The target was the NIF system FeS cluster assembly NifU C-terminal domain-containing protein from Porphyromonas.

Target sequence: MSLSFDAVQAVLEQQVNPALASHGGGVKLCSISPEGDIHVSFKGACAACPSMRDTLDELVEATLRGAFPDEEFRLIAVSGIDDDLINQAKALLRERQEARKAQQK

Starting nanobody, numbered sequentially along the chain: QWQLVESGGGLVQAGGSLRLSCTASGFTVETDSMGWYRQTAGNEREWVAFIHRSGNIFYADSVKGRFTISRDNAKNTVYLQMNSLKPEDTAVYYCAALDRSRGGIFHWGQGTPVTVSS

Co-folded model of the target and the binder:
Amino acid sequence: MSLSFDAVQAVLEQQVNPALASHGGGVKLCSISPEGDIHVSFKGACAACPSMRDTLDELVEATLRGAFPDEEFRLIAVSGIDDDLINQAKALLRERQEARKAQQK
Amino acid sequence: QWQLVESGGGLVQAGGSLRLSCTASGFTVETDSMGWYRQTAGNEREWVAFIHRSGNIFYADSVKGRFTISRDNAKNTVYLQMNSLKPEDTAVYYCAALDRSRGGIFHWGQGTPVTVSS
Repeated sequence: MSLSFDAVQAVLEQQVNPALASHGGGVKLCSISPEGDIHVSFKGACAACPSMRDTLDELVEATLRGAFPDEEFRLIAVSGIDDDLINQAKALLRERQEARKAQQK
Repeated sequence: QWQLVESGGGLVQAGGSLRLSCTASGFTVETDSMGWYRQTAGNEREWVAFIHRSGNIFYADSVKGRFTISRDNAKNTVYLQMNSLKPEDTAVYYCAALDRSRGGIFHWGQGTPVTVSS
């Protein structure tokens, strides 16, 4: 039986995110591959805290292993880059692209 | 051979205290991340306390301020001190170890039941 996105998301929201809220952060479920790779990303202060990275990865993994003890999976933490920084970079790229189009006309 | 053996469970009145012990053989608790979990009938196991191999500690919100995880490296044992127990703490408690050297394989103990009567 493969892991469902909704079941994994519920465990993260019910068991992990309350504990991470004391750090001003959280964890987001990004995807689950057909091979059983669970991709998560950390939010807020958890994304910006490299000294805690191994601890946070292992807390999430330990929680999922407890909730789904018979499932085969791997936990993969994806980029710690803040969504606000990514959105700012996208906006800057759009501005530069629009400036280039106006210059070429 | 890796083994974890839990002990210390039992029947206790609400407001009381218990200390659970988890003794490891075949590995050392100092070098692995360890956790305590609990399970009620018909539900998934829920973590309650976690101690990372670096020494960082986390608790579930429902037990913060009441439960304390600790380890005694000389005895190769991890403890869960449970104070101010409530009937909703009634569960089978499991000790577990995360073995990152084997790709995150988790080792479970057999469980020790705790009953908190009102």

All structures and binding outcomes described here were predicted by computation, not measured.

The first variant, F58T/L98W, was predicted to diminish binding sharply. In the starting binder, F58 of CDR2 lay against target H23, M52, T55, L56 and L59, while L98 of CDR3 rested on target E58 and E61. The variant could not be placed reliably, leaving it unclear whether the small polar threonine or the bulky tryptophan was responsible. The starting sequence remained the working design.

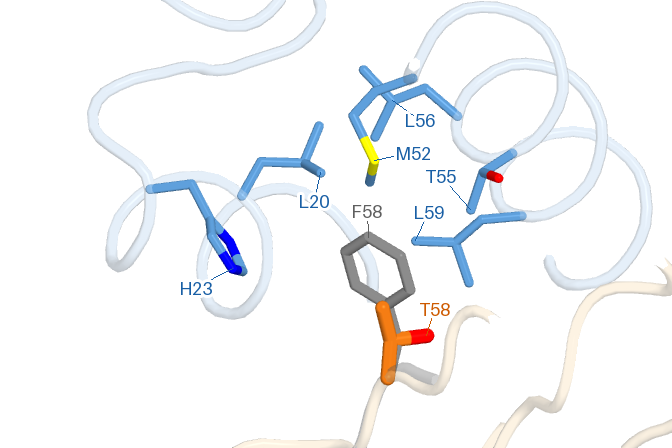
F58T near target H23, M52, T55, L56 and L59, with the old side chain in gray, the new one in orange and target residues in blue. Here and below, any dashes link polar atoms that lie close in one sampled model; the text counts only contacts that most of the models share.

S33N/R53N was expected to hurt binding and was dropped. The binder's S33, in CDR1, had hydrogen-bonded to target E58, and R53, in CDR2, had formed salt bridges with target D54 and E58. Two neutral amides may have suited this acidic stretch of helix less well, but no dependable model of the complex emerged to show it.

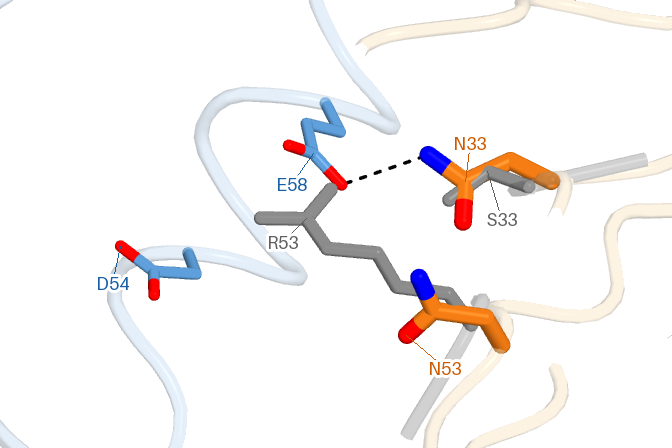
S33N and R53N beside target D54 and E58.

S33H/L98N was a far poorer predicted binder and was also set aside. Both swaps altered neighbors of target E58, replacing a compact hydrogen-bonding group with a ring and a nonpolar side chain with an amide. Crowding or lost packing could have been the cause, though the new contacts were too uncertain to read.

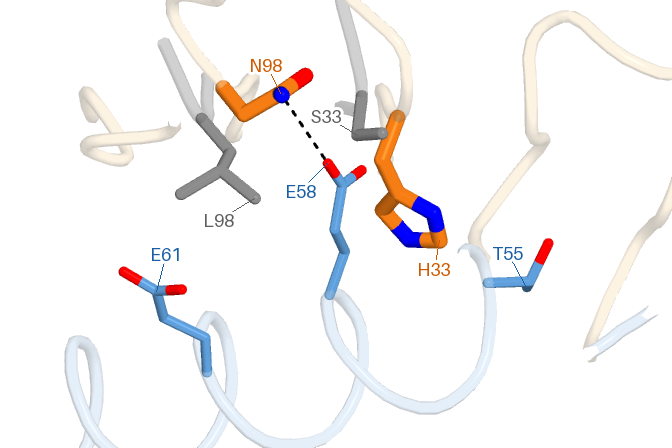
S33H and L98N with target T55, E58 and E61.

G103A/G104T, in CDR3, was predicted to be harmless but brought no gain. Binder position 103 had no lasting contact as either glycine or alanine. G104 had only grazed target E61 and R65, and threonine settled against E61. The loop apparently had room for small side chains here, and the working design stayed as it was.

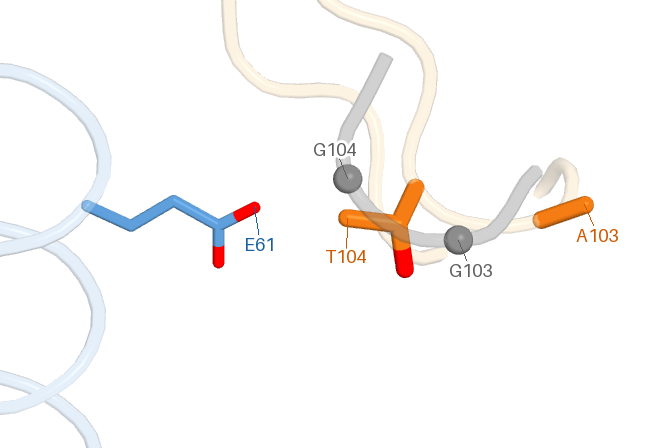
G104T and G103A near target E61.

R53H/G103Y was expected to leave binding about the same and was not adopted. Histidine exchanged the arginine's salt bridges to target D54 and E58 for a hydrogen bond to D54, and binder H52 lost its hydrogen bond to E58. The new tyrosine found no steady partner. The salt bridges from position 53 thus seemed dispensable, at least when another polar contact replaced them.

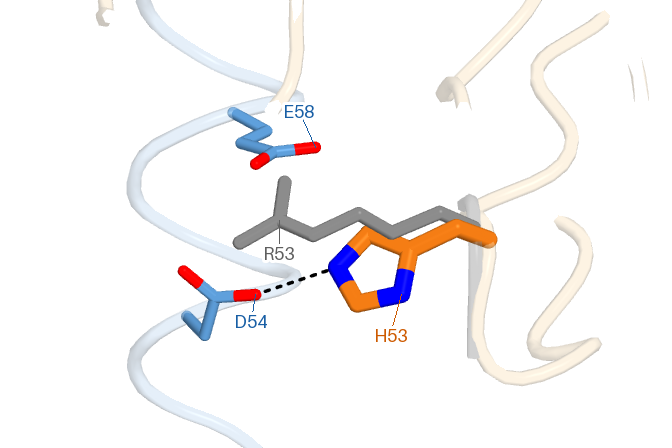
R53H facing target D54 and E58.

F58L/I105S was predicted to boost binding and became the working design. Leucine kept the phenylalanine's contact with target H23 but gave up most of its other packing, while position 105 in CDR3 stayed off the target. The binder's framework Y37 shifted its hydrogen bonding from the backbone of target A62 to T63, and binder F50 left A62. The interface may have settled differently, but the gain could not be assigned to either swap.

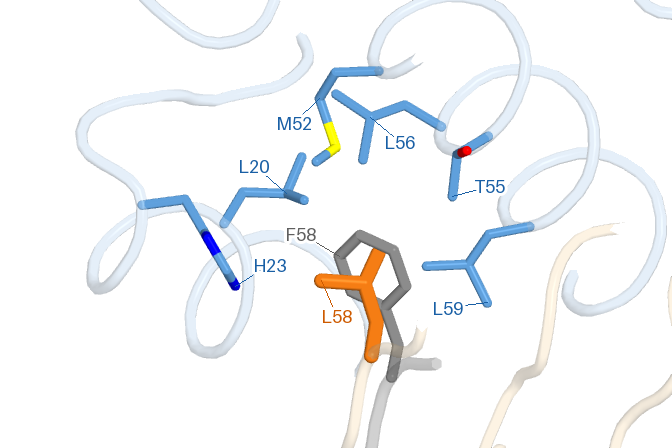
F58L among target L20, H23, M52, T55, L56 and L59.

R53P/N56L, in CDR2, was expected to be a weaker binder than this new working design and was discarded. Proline lost the salt bridge to target E58. Leucine touched target S51, M52 and T55 but could not reproduce the asparagine's hydrogen bond to T55. Binder H52 also lost its hydrogen bond to T55, and binder R100 its salt bridge to target E61, suggesting a disturbance beyond the swapped residues.

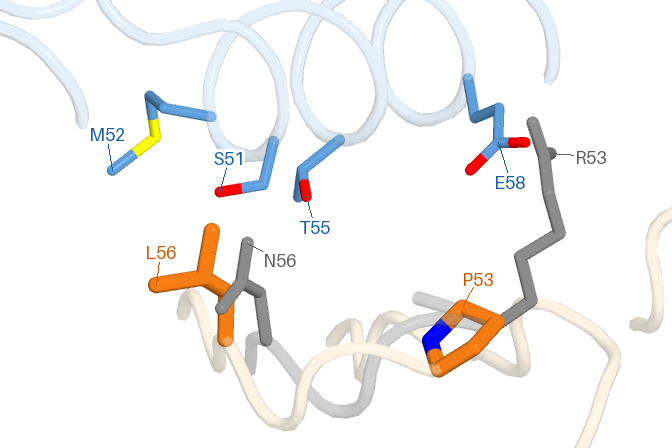
N56L and R53P with target S51, M52, T55 and E58.

R102E/F106M, in CDR3, was a better predicted binder, and both swaps were carried forward. Flexible, nonpolar methionine covered target A62 and R65 as phenylalanine had, and position 102 made no persistent contact before or after. Elsewhere, binder H52 gained a hydrogen bond to the backbone of target D54 and binder R53 a salt bridge to its side chain, while binder Y37 let go of target T63. Contacts at the swapped positions did not explain the improvement.

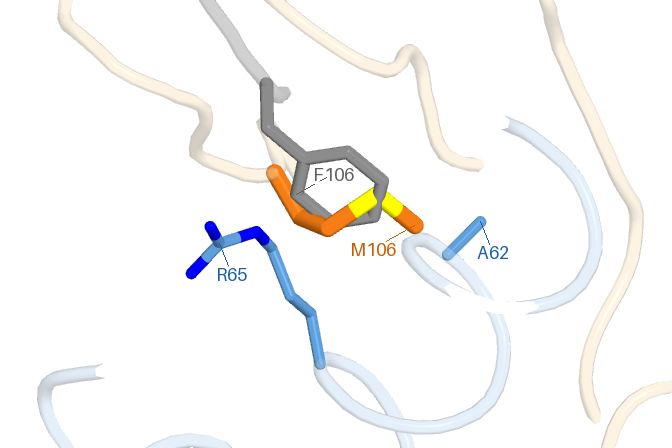
F106M against target A62 and R65.

S54G/L58F was predicted to make little difference to binding, so the working design stood. Glycine removed a marginal CDR2 contact with target T55. The restored phenylalanine spread across target L20, H23, M52, T55, L56 and L59, a patch that leucine by now only brushed, but binder H52 lost hydrogen bonds to target D54 and E58. Broader packing in one place did not guarantee a better interface overall.

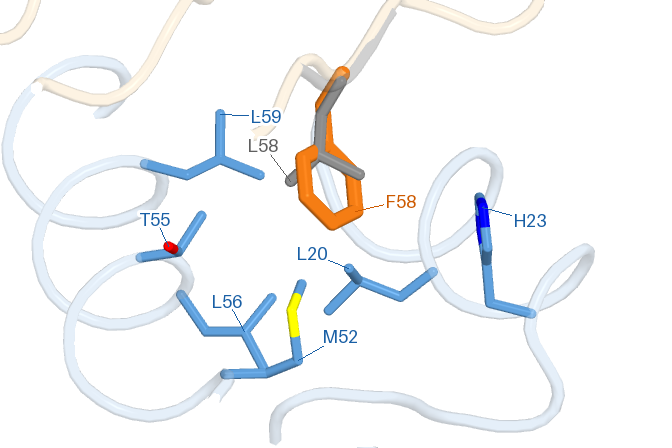
L58F among target L20, H23, M52, T55, L56 and L59.

D32N/N56P was expected to help binding, and the pair entered the working design. Proline preserved the packing on target M52 and T55 without the asparagine's hydrogen bond, and position 32 in CDR1 had no stable contact in either form. Binder H52 and R53 lost their polar links to target D54. A stiffer CDR2, or one less negative charge on a binder facing an acidic site, might have helped, but the contacts alone offered no reason.

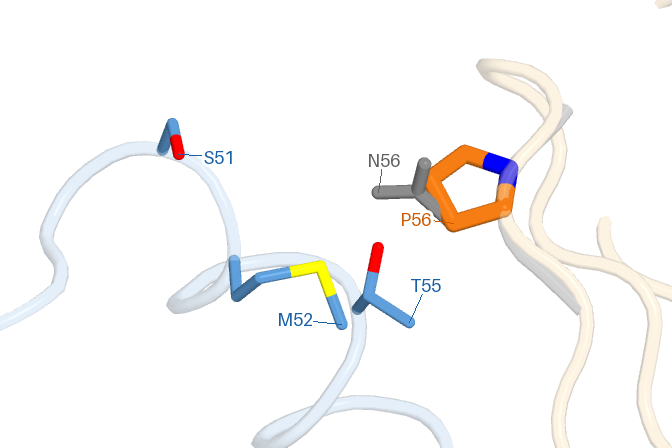
N56P beside target S51, M52 and T55.

R53T/G104D was predicted to be harmful and was not kept. Threonine lost the arginine's packing and salt bridge with target E58. Aspartate retained the glycine's backbone hydrogen bond to target R65 but brought a negative charge close to target E61, and binder G103 lost its own backbone bond to R65. Lost attraction and added repulsion were both plausible costs.

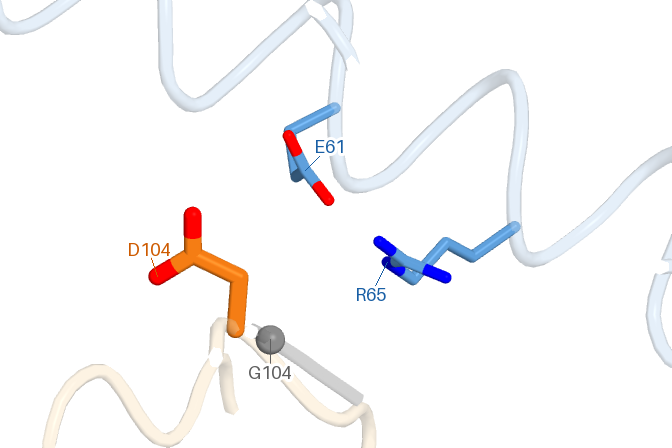
G104D near target E61 and R65.

R53N/R100P was expected to be a much weaker binder and was rejected. Both arginines, one in CDR2 and one in CDR3, had lain against target E58 and paired with its charge. No convincing bound arrangement was found without them. Removing both positive charges probably mattered, although proline could also have distorted CDR3.

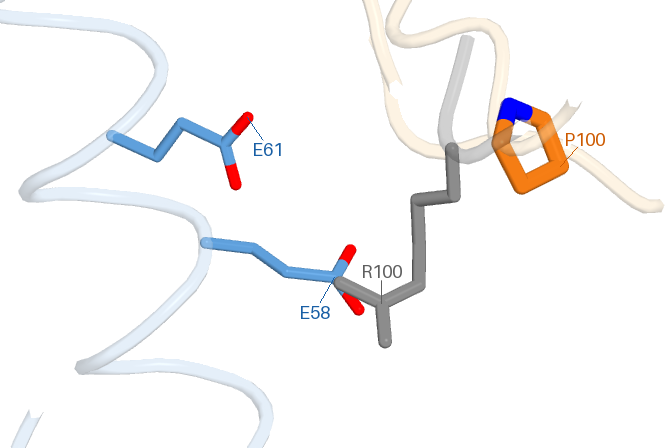
R100P near target E58 and E61, with the variant laid onto the earlier design's pose.

L98K/M106E, in CDR3, was predicted to diminish binding greatly and went no further. Lysine traded the leucine's packing on target E58 and E61 for a salt bridge to E61. Glutamate kept the methionine's contacts and paired with target R65, but also sat near the like charge of E61. Meanwhile, binder H52 and R53 lost contacts with target E58. The new salt bridges apparently could not offset the repulsion and the looser hold on E58.

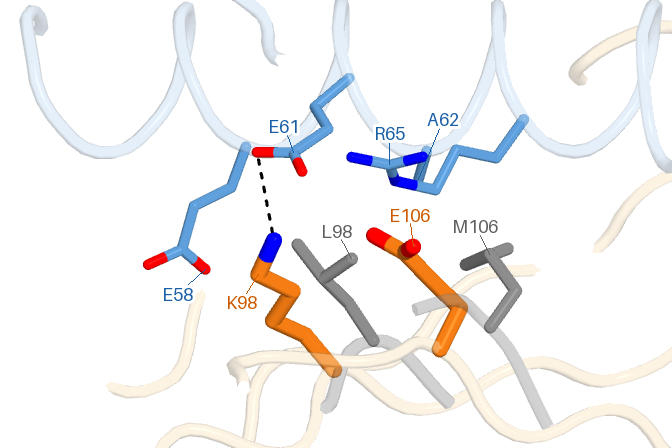
M106E and L98K with target E58, E61, A62 and R65.

P56N/G104P was an equally good predicted binder, or nearly so, and did not replace the working design. Asparagine recovered its hydrogen bond to target T55. In CDR3, proline leaned on target E61, and the backbone bonds from binder positions 103 and 104 to target R65 disappeared. The two swaps may have offset each other, or each may have mattered little.

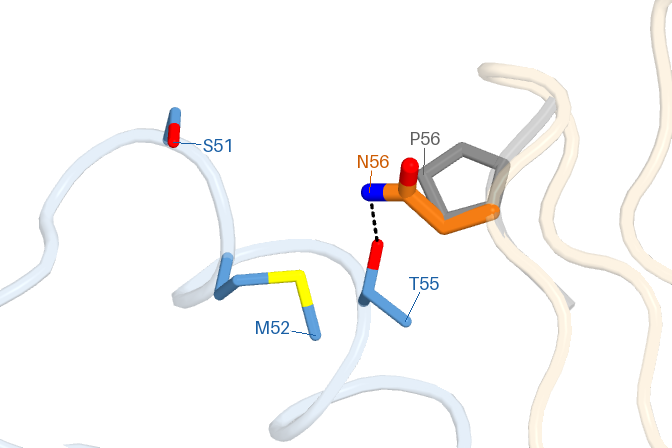
P56N beside target S51, M52 and T55.

F50A/R100K was expected to hurt binding and was left behind. The binder's F50, in CDR2, had covered target E58 and L59, whereas alanine scarcely reached L59. Lysine still touched E58 but formed its salt bridge with target E61 instead. Either the missing ring or the redirected charge could have weakened the grip on this helix.

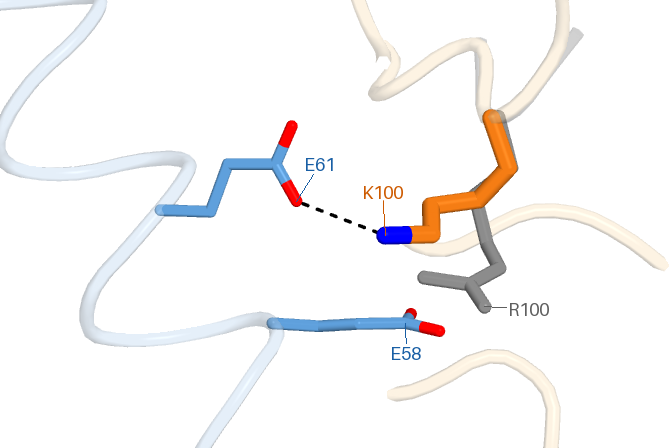
R100K with target E58 and E61.

F50I/R53Q was a much poorer predicted binder, and the working design was retained. A branched side chain replaced the flat ring on target E58 and L59, and a neutral amide replaced the arginine paired with E58. The variant's position on the target was too uncertain to reveal what either new residue did.

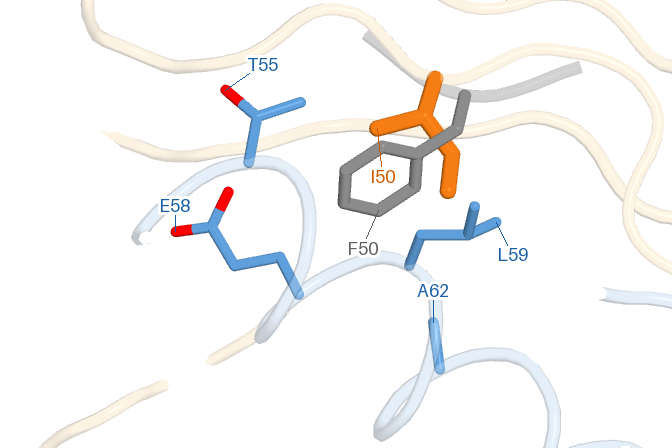
F50I near target T55, E58, L59 and A62.

F50Y/G103A was predicted to be very harmful and was not taken up. Tyrosine kept the packing on target E58 and L59 and added a hydrogen bond to E58, but binder H52 lost its bonds to target T55 and E58 and turned to D54. The hydroxyl may have upset the existing network. G103A had been tolerated earlier, yet here it came with the loss of a backbone bond to target R65, so it could have shared the blame.

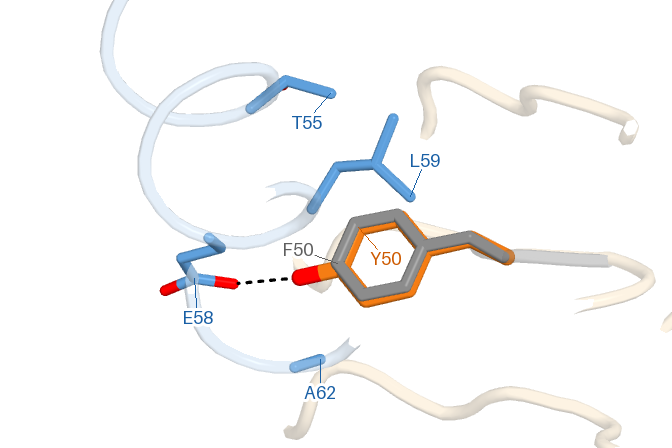
F50Y near target T55, E58, L59 and A62.

F50L/R100S was expected to be a far weaker binder and was dropped. It removed both the aromatic ring lying on target E58 and L59 and an arginine salt-bridged to E58. The smaller replacements plausibly left that glutamate poorly enclosed, though the modelling gave no trustworthy complex to inspect.

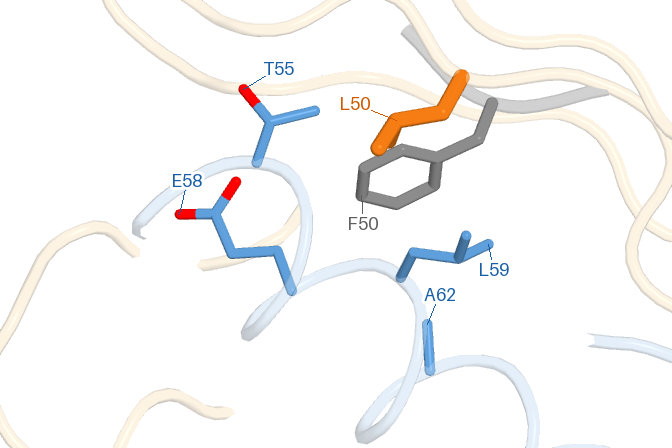
F50L near target T55, E58, L59 and A62.

The best design overall carried D32N/N56P/F58L/R102E/I105S/F106M. It was a far better predicted binder than the starting nanobody, with an interface modelled at moderate confidence.

Final sequence: QWQLVESGGGLVQAGGSLRLSCTASGFTVETNSMGWYRQTAGNEREWVAFIHRSGPILYADSVKGRFTISRDNAKNTVYLQMNSLKPEDTAVYYCAALDRSEGGSMHWGQGTPVTVSS

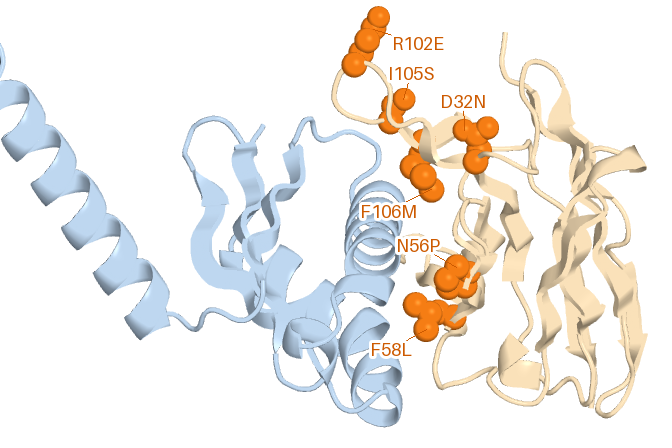
The whole final complex, with the target in pale blue, the binder in pale orange and side chains that differ from the start as orange spheres.

The predictions favored a binder organized around target E58. Binder S33 and H52 supplied hydrogen bonds to it, R53 and R100 supplied positive charge, and F50 and L98 supplied nonpolar packing. Around this center, binder P56 met target M52 and T55, M106 covered target A62 and R65, and the backbone of binder G103 and G104 bonded to R65. The framework extended the interface, notably through W47 on target Q15, A19 and L59, Y37 on target A62, and W108 on target G66.

Because swaps came in pairs, the preferences of single positions remained inferences. The predictions favored keeping the binder's small serine at 33, phenylalanine at 50, leucine at 98 and arginine at 100, since every variant that altered one of them fared worse. Position 53 appeared to need a side chain able to bond with the target's acidic helix, either arginine or histidine. There was more latitude at 56 for proline or asparagine, at 58 for leucine or phenylalanine, and at 106 for a nonpolar residue such as methionine. The changes to avoid were acidic side chains at binder positions 104 and 106, close to target E61, and new polar contacts gained at the expense of the network around target E58.